A binder for this site on the 2-haloalkanoic acid dehalogenase of Paenibacillus faces a mixed surface, where greasy side chains lie among charged and polar groups across helices, strand and loops. Covering the greasy ones releases water, but burying a polar group without a hydrogen-bond partner carries a cost. The binder here is a 112-residue nanobody (VHH). All structures and binding effects below are predicted by a model, and none is an experimental finding.

Target sequence, possibly a single domain of the enzyme: MLIDQAKEVVTVLRKKYKTGLITNGKTNIQYGKIDQIGMRNDFDIIIVSEEAGVKKPDPSIFEMACTALDVRSEECIYIGDHPMNDIEGAFRAGMETIWMQANQPWQDGLTAKPLHTIDQLSKLKELL

Starting nanobody: EVQLVESGGGLVQAGGSLRLSCVASGIKLNKFMMAWYRQPPGNERDWVATIFDDKGGYADSVKGRFTVSRDNAKNTLYLQMNSLEPEDTATYYCWDNLRRIWGQGTLVTVSS

Co-folded model of the target and the binder:
Amino acid sequence: MLIDQAKEVVTVLRKKYKTGLITNGKTNIQYGKIDQIGMRNDFDIIIVSEEAGVKKPDPSIFEMACTALDVRSEECIYIGDHPMNDIEGAFRAGMETIWMQANQPWQDGLTAKPLHTIDQLSKLKELL
Amino acid sequence: EVQLVESGGGLVQAGGSLRLSCVASGIKLNKFMMAWYRQPPGNERDWVATIFDDKGGYADSVKGRFTVSRDNAKNTLYLQMNSLEPEDTATYYCWDNLRRIWGQGTLVTVSS
Repeated sequence: MLIDQAKEVVTVLRKKYKTGLITNGKTNIQYGKIDQIGMRNDFDIIIVSEEAGVKKPDPSIFEMACTALDVRSEECIYIGDHPMNDIEGAFRAGMETIWMQANQPWQDGLTAKPLHTIDQLSKLKELL
Repeated sequence: EVQLVESGGGLVQAGGSLRLSCVASGIKLNKFMMAWYRQPPGNERDWVATIFDDKGGYADSVKGRFTVSRDNAKNTLYLQMNSLEPEDTATYYCWDNLRRIWGQGTLVTVSS
């Protein structure tokens, strides 16, 4: 159900934006998941932390995505649900952020200031 | 048609060196993230090294012994493997992150 929203949202946003996926995990496992949901071709770049040799929230992994897409970090919006790994990590790398609220509470001591906070991926079609 | 073809594998004594090549056709390697993986007999593929732009990243097990590089003029990715150990025995694959393409692999056997 929620996976269907992700594919629809990415399809719409790709008409206007370069798209990327950054995921922490093992290469074979993460690409297997992406293939199972049919989204392998929906992203201009996919970076898996094992393959990259570095993981979120290290700014290096976000910088790799920007270089691959030939954009500056300041031109990017990162959407994620993990306050530290996704939002603080991307913010420290120089990106704007949108926090997708899920089961992860916001953590004390984080410096990121998300541009938006959402509870449904479909909201991205309205905000972007 | 996009293809990756590895070569340079073979039998080598412990402590020896090999250089693997991965020649790409149908794509240019100059800005893309490329990687080497290896699959030891009976095991899953393990990440070895990645090159992104002019920087290389390495698995802990190979740091200081292996060097990844590329020659954009020859459209070729390299893996220089020094101080080889029997645990380095595996089929080595190159990987194109953008195209999601594996090469066919080249076998490296390190004897004690």

Numbering runs sequentially along each chain and follows no antibody scheme. Each design is built on, and compared with, the reference, meaning the best design so far. At first this is the starting nanobody, which the model cannot place reliably on the target.

The replacement K55E, in the binder's CDR2, is predicted to diminish binding. It turns a positive charge into a negative one, but neither version has a dependable position on the target, so contacts cannot explain the drop. K55 stays.

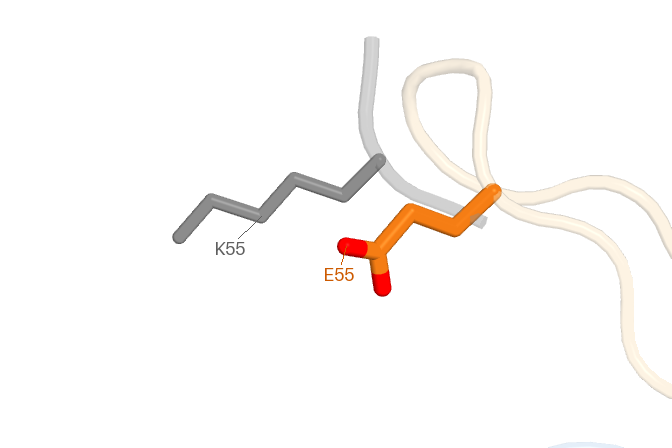
Binder replacement K55E, with the old side chain in gray and the new in orange; target residues, blue in the close-ups, are too distant to be drawn here. Throughout, dashed lines are the polar contacts of just the one model drawn; the discussion ignores those that don't recur across predictions.

F52W, also in CDR2, leaves predicted binding about the same. One aromatic ring gives way to a larger one, and the placement of the nanobody remains uncertain. The reference is unchanged.

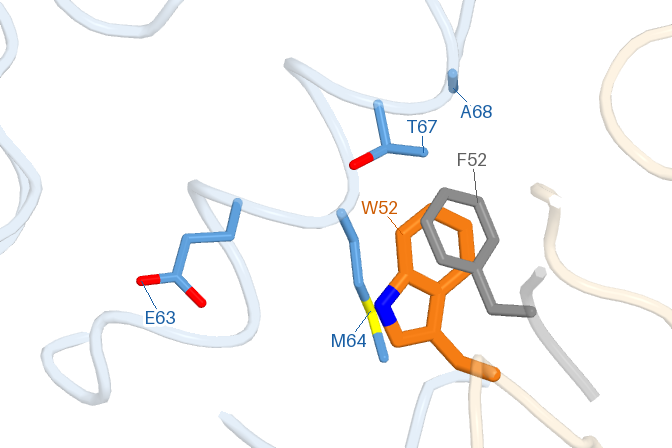
Binder replacement F52W beside target E63, M64, T67 and A68.

With N97P in CDR3, the design underperforms in silico. Proline restricts the loop backbone and lacks the hydrogen-bonding amide of asparagine. Either could matter, but there is no reliable complex to check against, and N97 is kept.

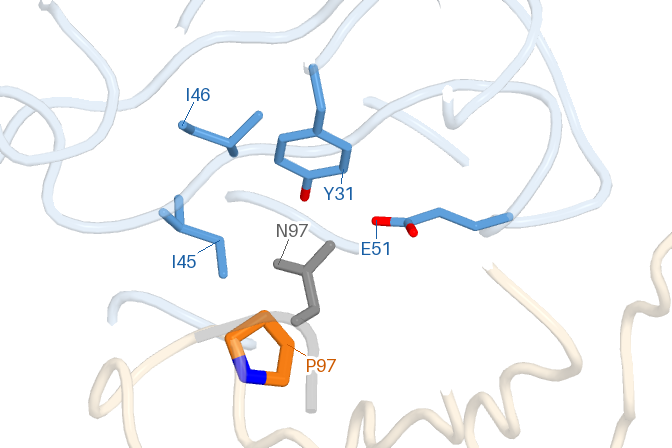
Binder replacement N97P with target Y31, I45, I46 and E51.

K31R in CDR1, F52Y in CDR2 and R100Q in CDR3 are together predicted to boost binding. The nanobody now settles into a defined position. Binder Y52 rests against M64 on a target helix, a suitable pairing of an aromatic face with methionine. Binder Q100 hydrogen-bonds to R40 in a target loop, where the former arginine might have met charge repulsion, while binder R31 makes no lasting contact. No replacement can be credited alone, and all three enter the new reference.

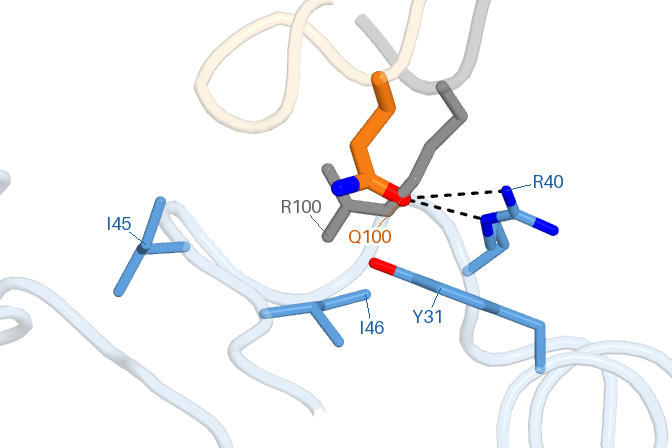
Binder replacement R100Q with target Y31, R40, I45 and I46.

L98I, in CDR3, is computed to be unfavorable. The reference leucine only grazes target D44, I45 and A68, yet with isoleucine the model is no longer sure where the binder sits. Branching next to the backbone may suit this loop poorly, though such light contacts explain little. L98 remains.

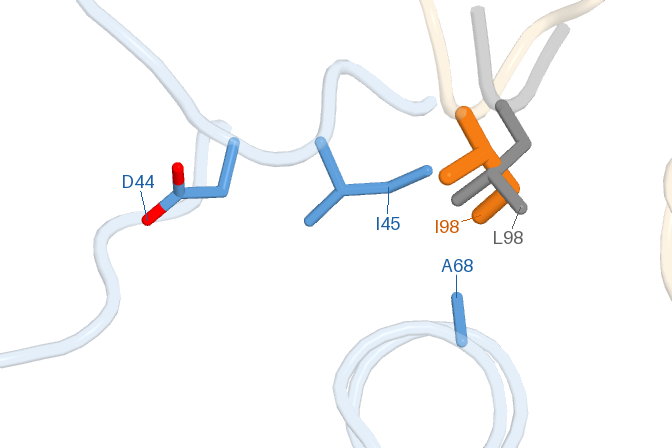
Binder replacement L98I near target D44, I45 and A68.

The design carrying N97T is predicted to bind far worse. In the reference, binder N97 hydrogen-bonds to target Y31 and E51 and to the backbone of the strand residue I46. Threonine is also polar, but it is shorter and probably cannot span the same partners. The complex loses its definition, and the replacement is dropped.

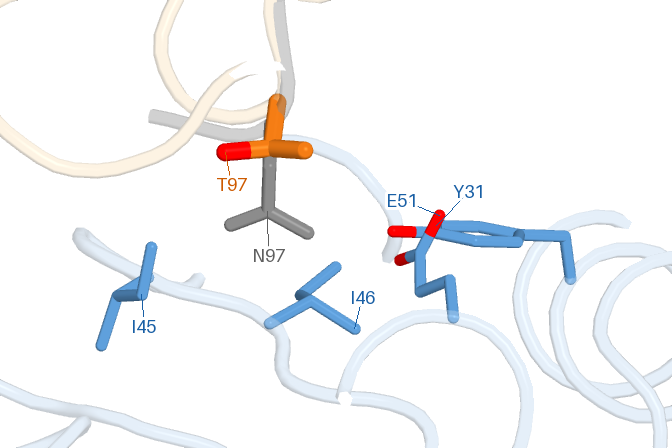
Binder replacement N97T among target Y31, I45, I46 and E51.

N30S, in CDR1, outperforms the reference in silico. Neither asparagine nor serine has a steady contact with the target here, but nearby binder M33 gains one with target M64. The effect may therefore be indirect, perhaps through a shift in the loop. S30 is carried forward.

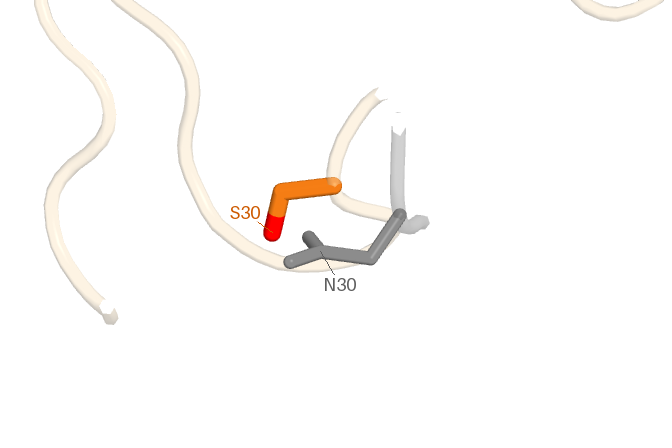
Binder replacement N30S, with no target residue near enough to be drawn.

Combining F32Y in CDR1 with N97H and L98V in CDR3 is computed to be strongly unfavorable. Binder F32 lies against the hydrophobic patch of target I45, I47, M64 and A68, where a tyrosine hydroxyl might lack a partner. Histidine alters the hydrogen-bonding group at binder position 97, and valine shortens the side chain at 98. No reliable complex results, and the loss cannot be assigned to one replacement. The reference stands.

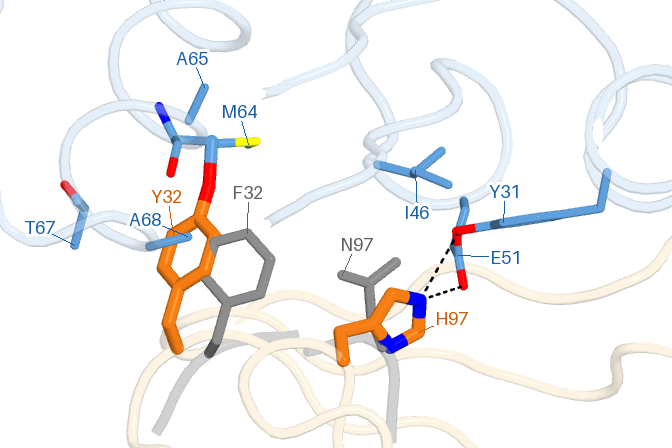
Binder replacements N97H and F32Y with target Y31, I46, E51, M64, A65, T67 and A68.

Y52W, L98G and Q100L together are predicted to diminish binding sharply. They enlarge the ring facing target M64, remove the side chain that brushes target I45, and take away the amide that bonds to target R40. The binder's position becomes uncertain. Any of these changes could be responsible, and none is retained.

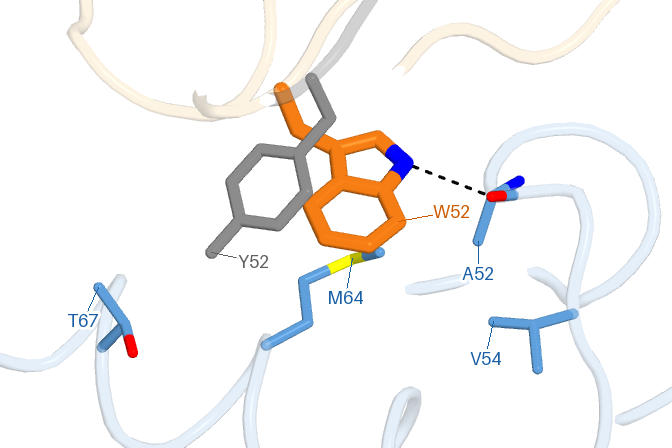
Binder replacement Y52W beside target A52, V54, M64 and T67.

With A35L, at the end of CDR1, the nanobody is predicted to bind better. Alanine scarcely reaches target E51, whereas leucine lies against it, and binder L98 now sits firmly on target I45. Binder W95 and N97 both lose their hydrogen bonds to target E51. Glutamate has a nonpolar stem beneath its charged tip, and closer packing there and on the strand plausibly outweighs the lost bonds. This design becomes the reference.

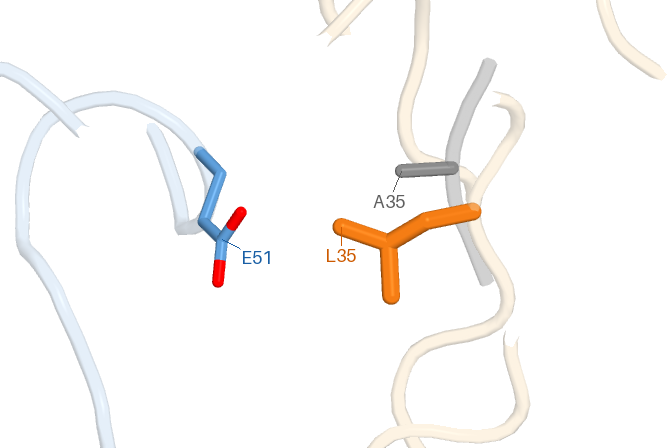
Binder replacement A35L next to target E51.

The Y52L design underperforms by a wide margin in silico. The binder's tyrosine covers target M64, and with leucine the model finds no convincing arrangement. Hydrophobicity alone seems insufficient at this position, which may need the reach or flat face of a ring. Y52 is kept.

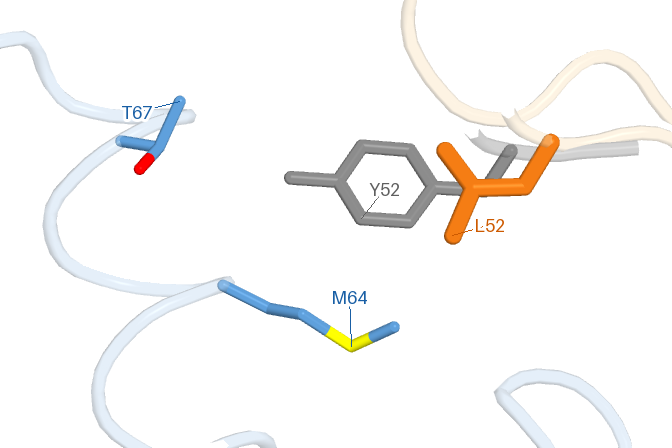
Binder replacement Y52L with target M64 and T67.

F32M, Y52L and L98S in one design are predicted to bind much worse. Both of these binder rings leave target M64, and a small polar serine replaces the leucine on target I45. The complex is again poorly defined. Since Y52L causes a large loss by itself, the result says little about the other two replacements, and all are discarded.

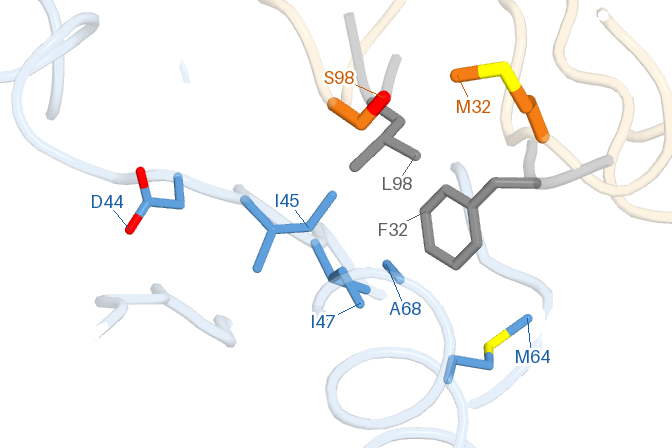
Binder replacements F32M and L98S with target D44, I45, I47, M64 and A68.

For N97Y, the computed effect is highly unfavorable. The reference asparagine hydrogen-bonds to the backbone of target I46. Tyrosine keeps that bond, adds bonds to target Y31, E51 and the V48 backbone, and presses on target I45, I46, I47 and E51. However, binder F32 loses target I45 and I47 while gaining T67, and binder L98 loses target I45. The large ring appears to displace its neighbors from the strand, so a residue can gain contacts at the expense of the whole interface. N97 stays.

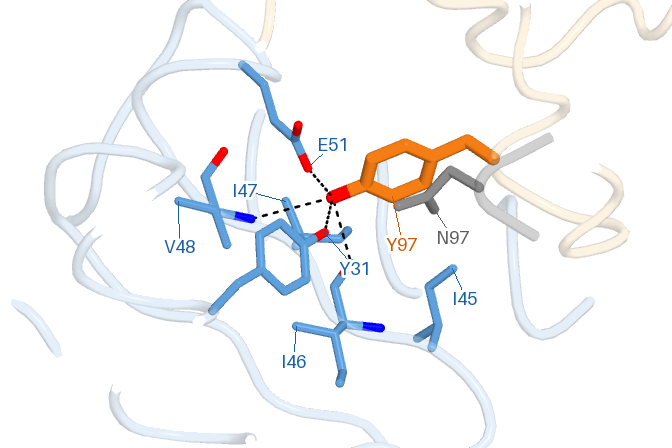
Binder replacement N97Y among target Y31, I45, I46, I47, V48 and E51.

F32W is predicted to diminish binding greatly. The binder's phenylalanine bridges target I45 and I47 on the strand and M64 and A68 on the helix, while tryptophan retains only A68. The larger ring probably cannot seat itself in the same space, and the reference keeps F32.

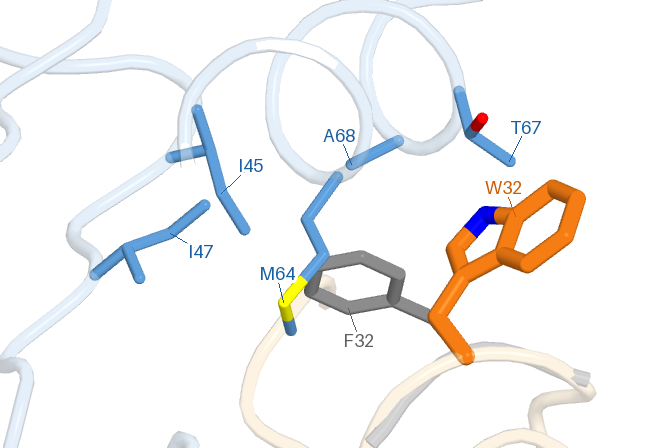
Binder replacement F32W with target I45, I47, M64, T67 and A68.

With Y52R, the design heavily underperforms in silico. Arginine still lies against target M64, and binder M33 gains a contact with target E51, so the contacts do not account for the loss. A flexible, charged side chain may be a poor substitute for a ring, in keeping with the leucine result at this position. The replacement is not adopted.

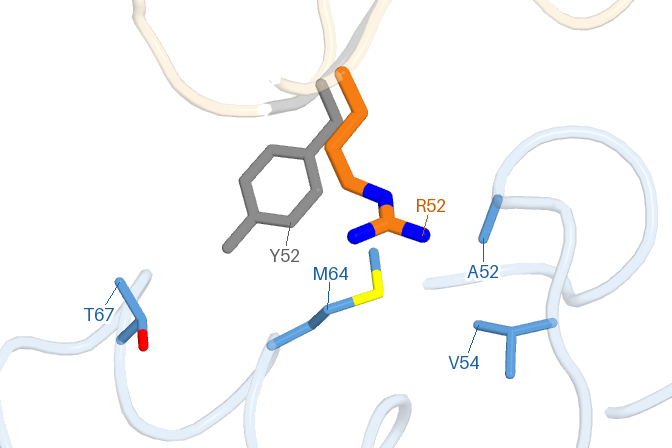
Binder replacement Y52R beside target A52, V54, M64 and T67.

L98D is predicted to make the nanobody bind far worse. It puts a carboxylate where leucine meets the nonpolar target I45, close to the acidic target D44, and the model can no longer place the binder with confidence. Lost packing and charge repulsion are both plausible causes. L98 is retained.

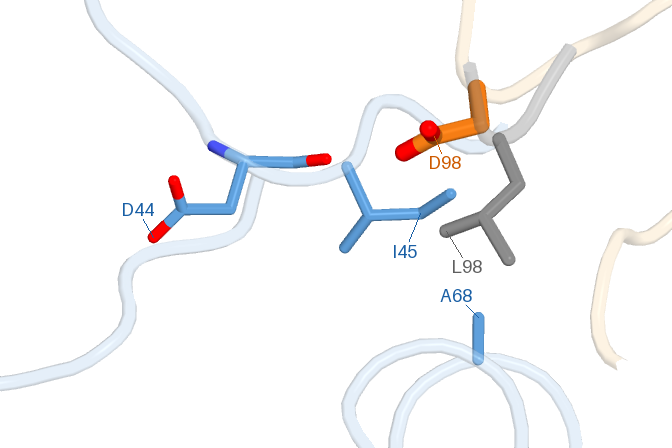
Binder replacement L98D near target D44, I45 and A68.

The combination of F32V, T50H in CDR2 and N97F is computed to be very unfavorable. Valine offers less surface to the target's hydrophobic patch, histidine replaces a threonine bonded to the backbone of target E51, and phenylalanine has no side-chain group to bond to the backbone of target I46. No dependable complex emerges, and the individual effects cannot be separated. The reference is unchanged.

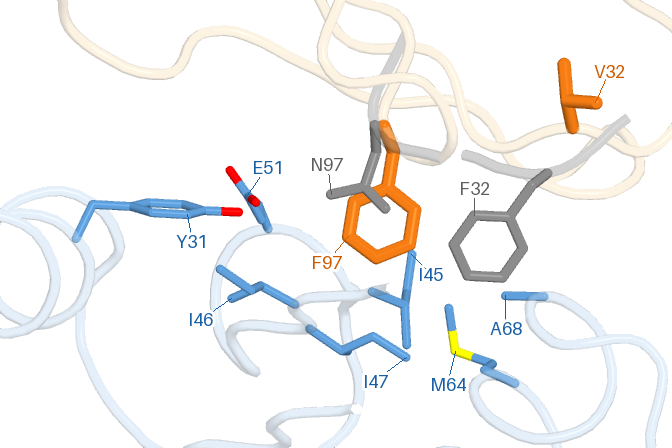
Binder replacements N97F and F32V, laid onto the earlier design's pose, with target Y31, I45, I46, I47, E51, M64 and A68.

The best design overall carries N30S, K31R, A35L, F52Y and R100Q. It is predicted to bind far better than the starting nanobody, although confidence in its modelled interface is only moderate.

Final nanobody: EVQLVESGGGLVQAGGSLRLSCVASGIKLSRFMMLWYRQPPGNERDWVATIYDDKGGYADSVKGRFTVSRDNAKNTLYLQMNSLEPEDTATYYCWDNLRQIWGQGTLVTVSS

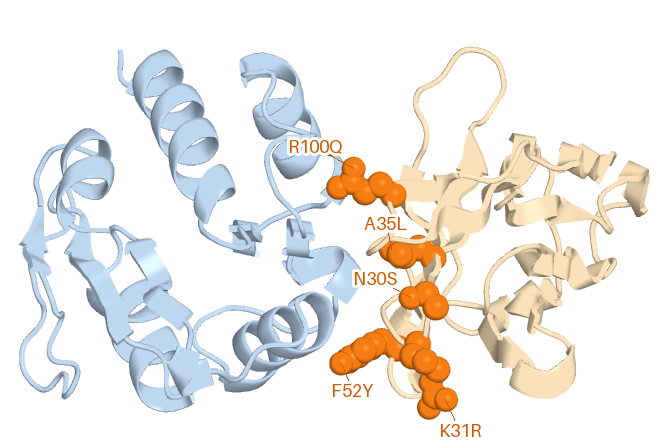
The final complex, with the target in pale blue, the binder in pale orange and the side chains that differ from the start as orange spheres.

The predictions favor a binder that covers the target's hydrophobic strand and neighboring helix with closely fitted side chains. That means phenylalanine at binder position 32 across target I45, I47, M64 and A68, tyrosine at 52 on target M64, and leucine at 98 on target I45. Binder M33 adds to this cover at target I47, A52 and M64, and leucine is preferred to alanine at binder position 35, against target E51.

Compact polar residues meet the target backbone, with binder N97 bonding to I46 and binder T50 to E51. The framework also takes part, though it is never varied here: binder Y37 lies on target T27 and bonds to E51, binder D46 bonds to target N28, and binder W47 rests on target T27, E50 and E51. The earlier bond from binder Q100 to target R40 is not among the final contacts, so its importance is uncertain.

On the binder, the predictions argue against a larger ring at 32, leucine or arginine at 52, isoleucine or an acid at 98, and proline, threonine or tyrosine at 97. They favor preserving the fit on the target's hydrophobic patch over adding hydrogen bonds that disturb it.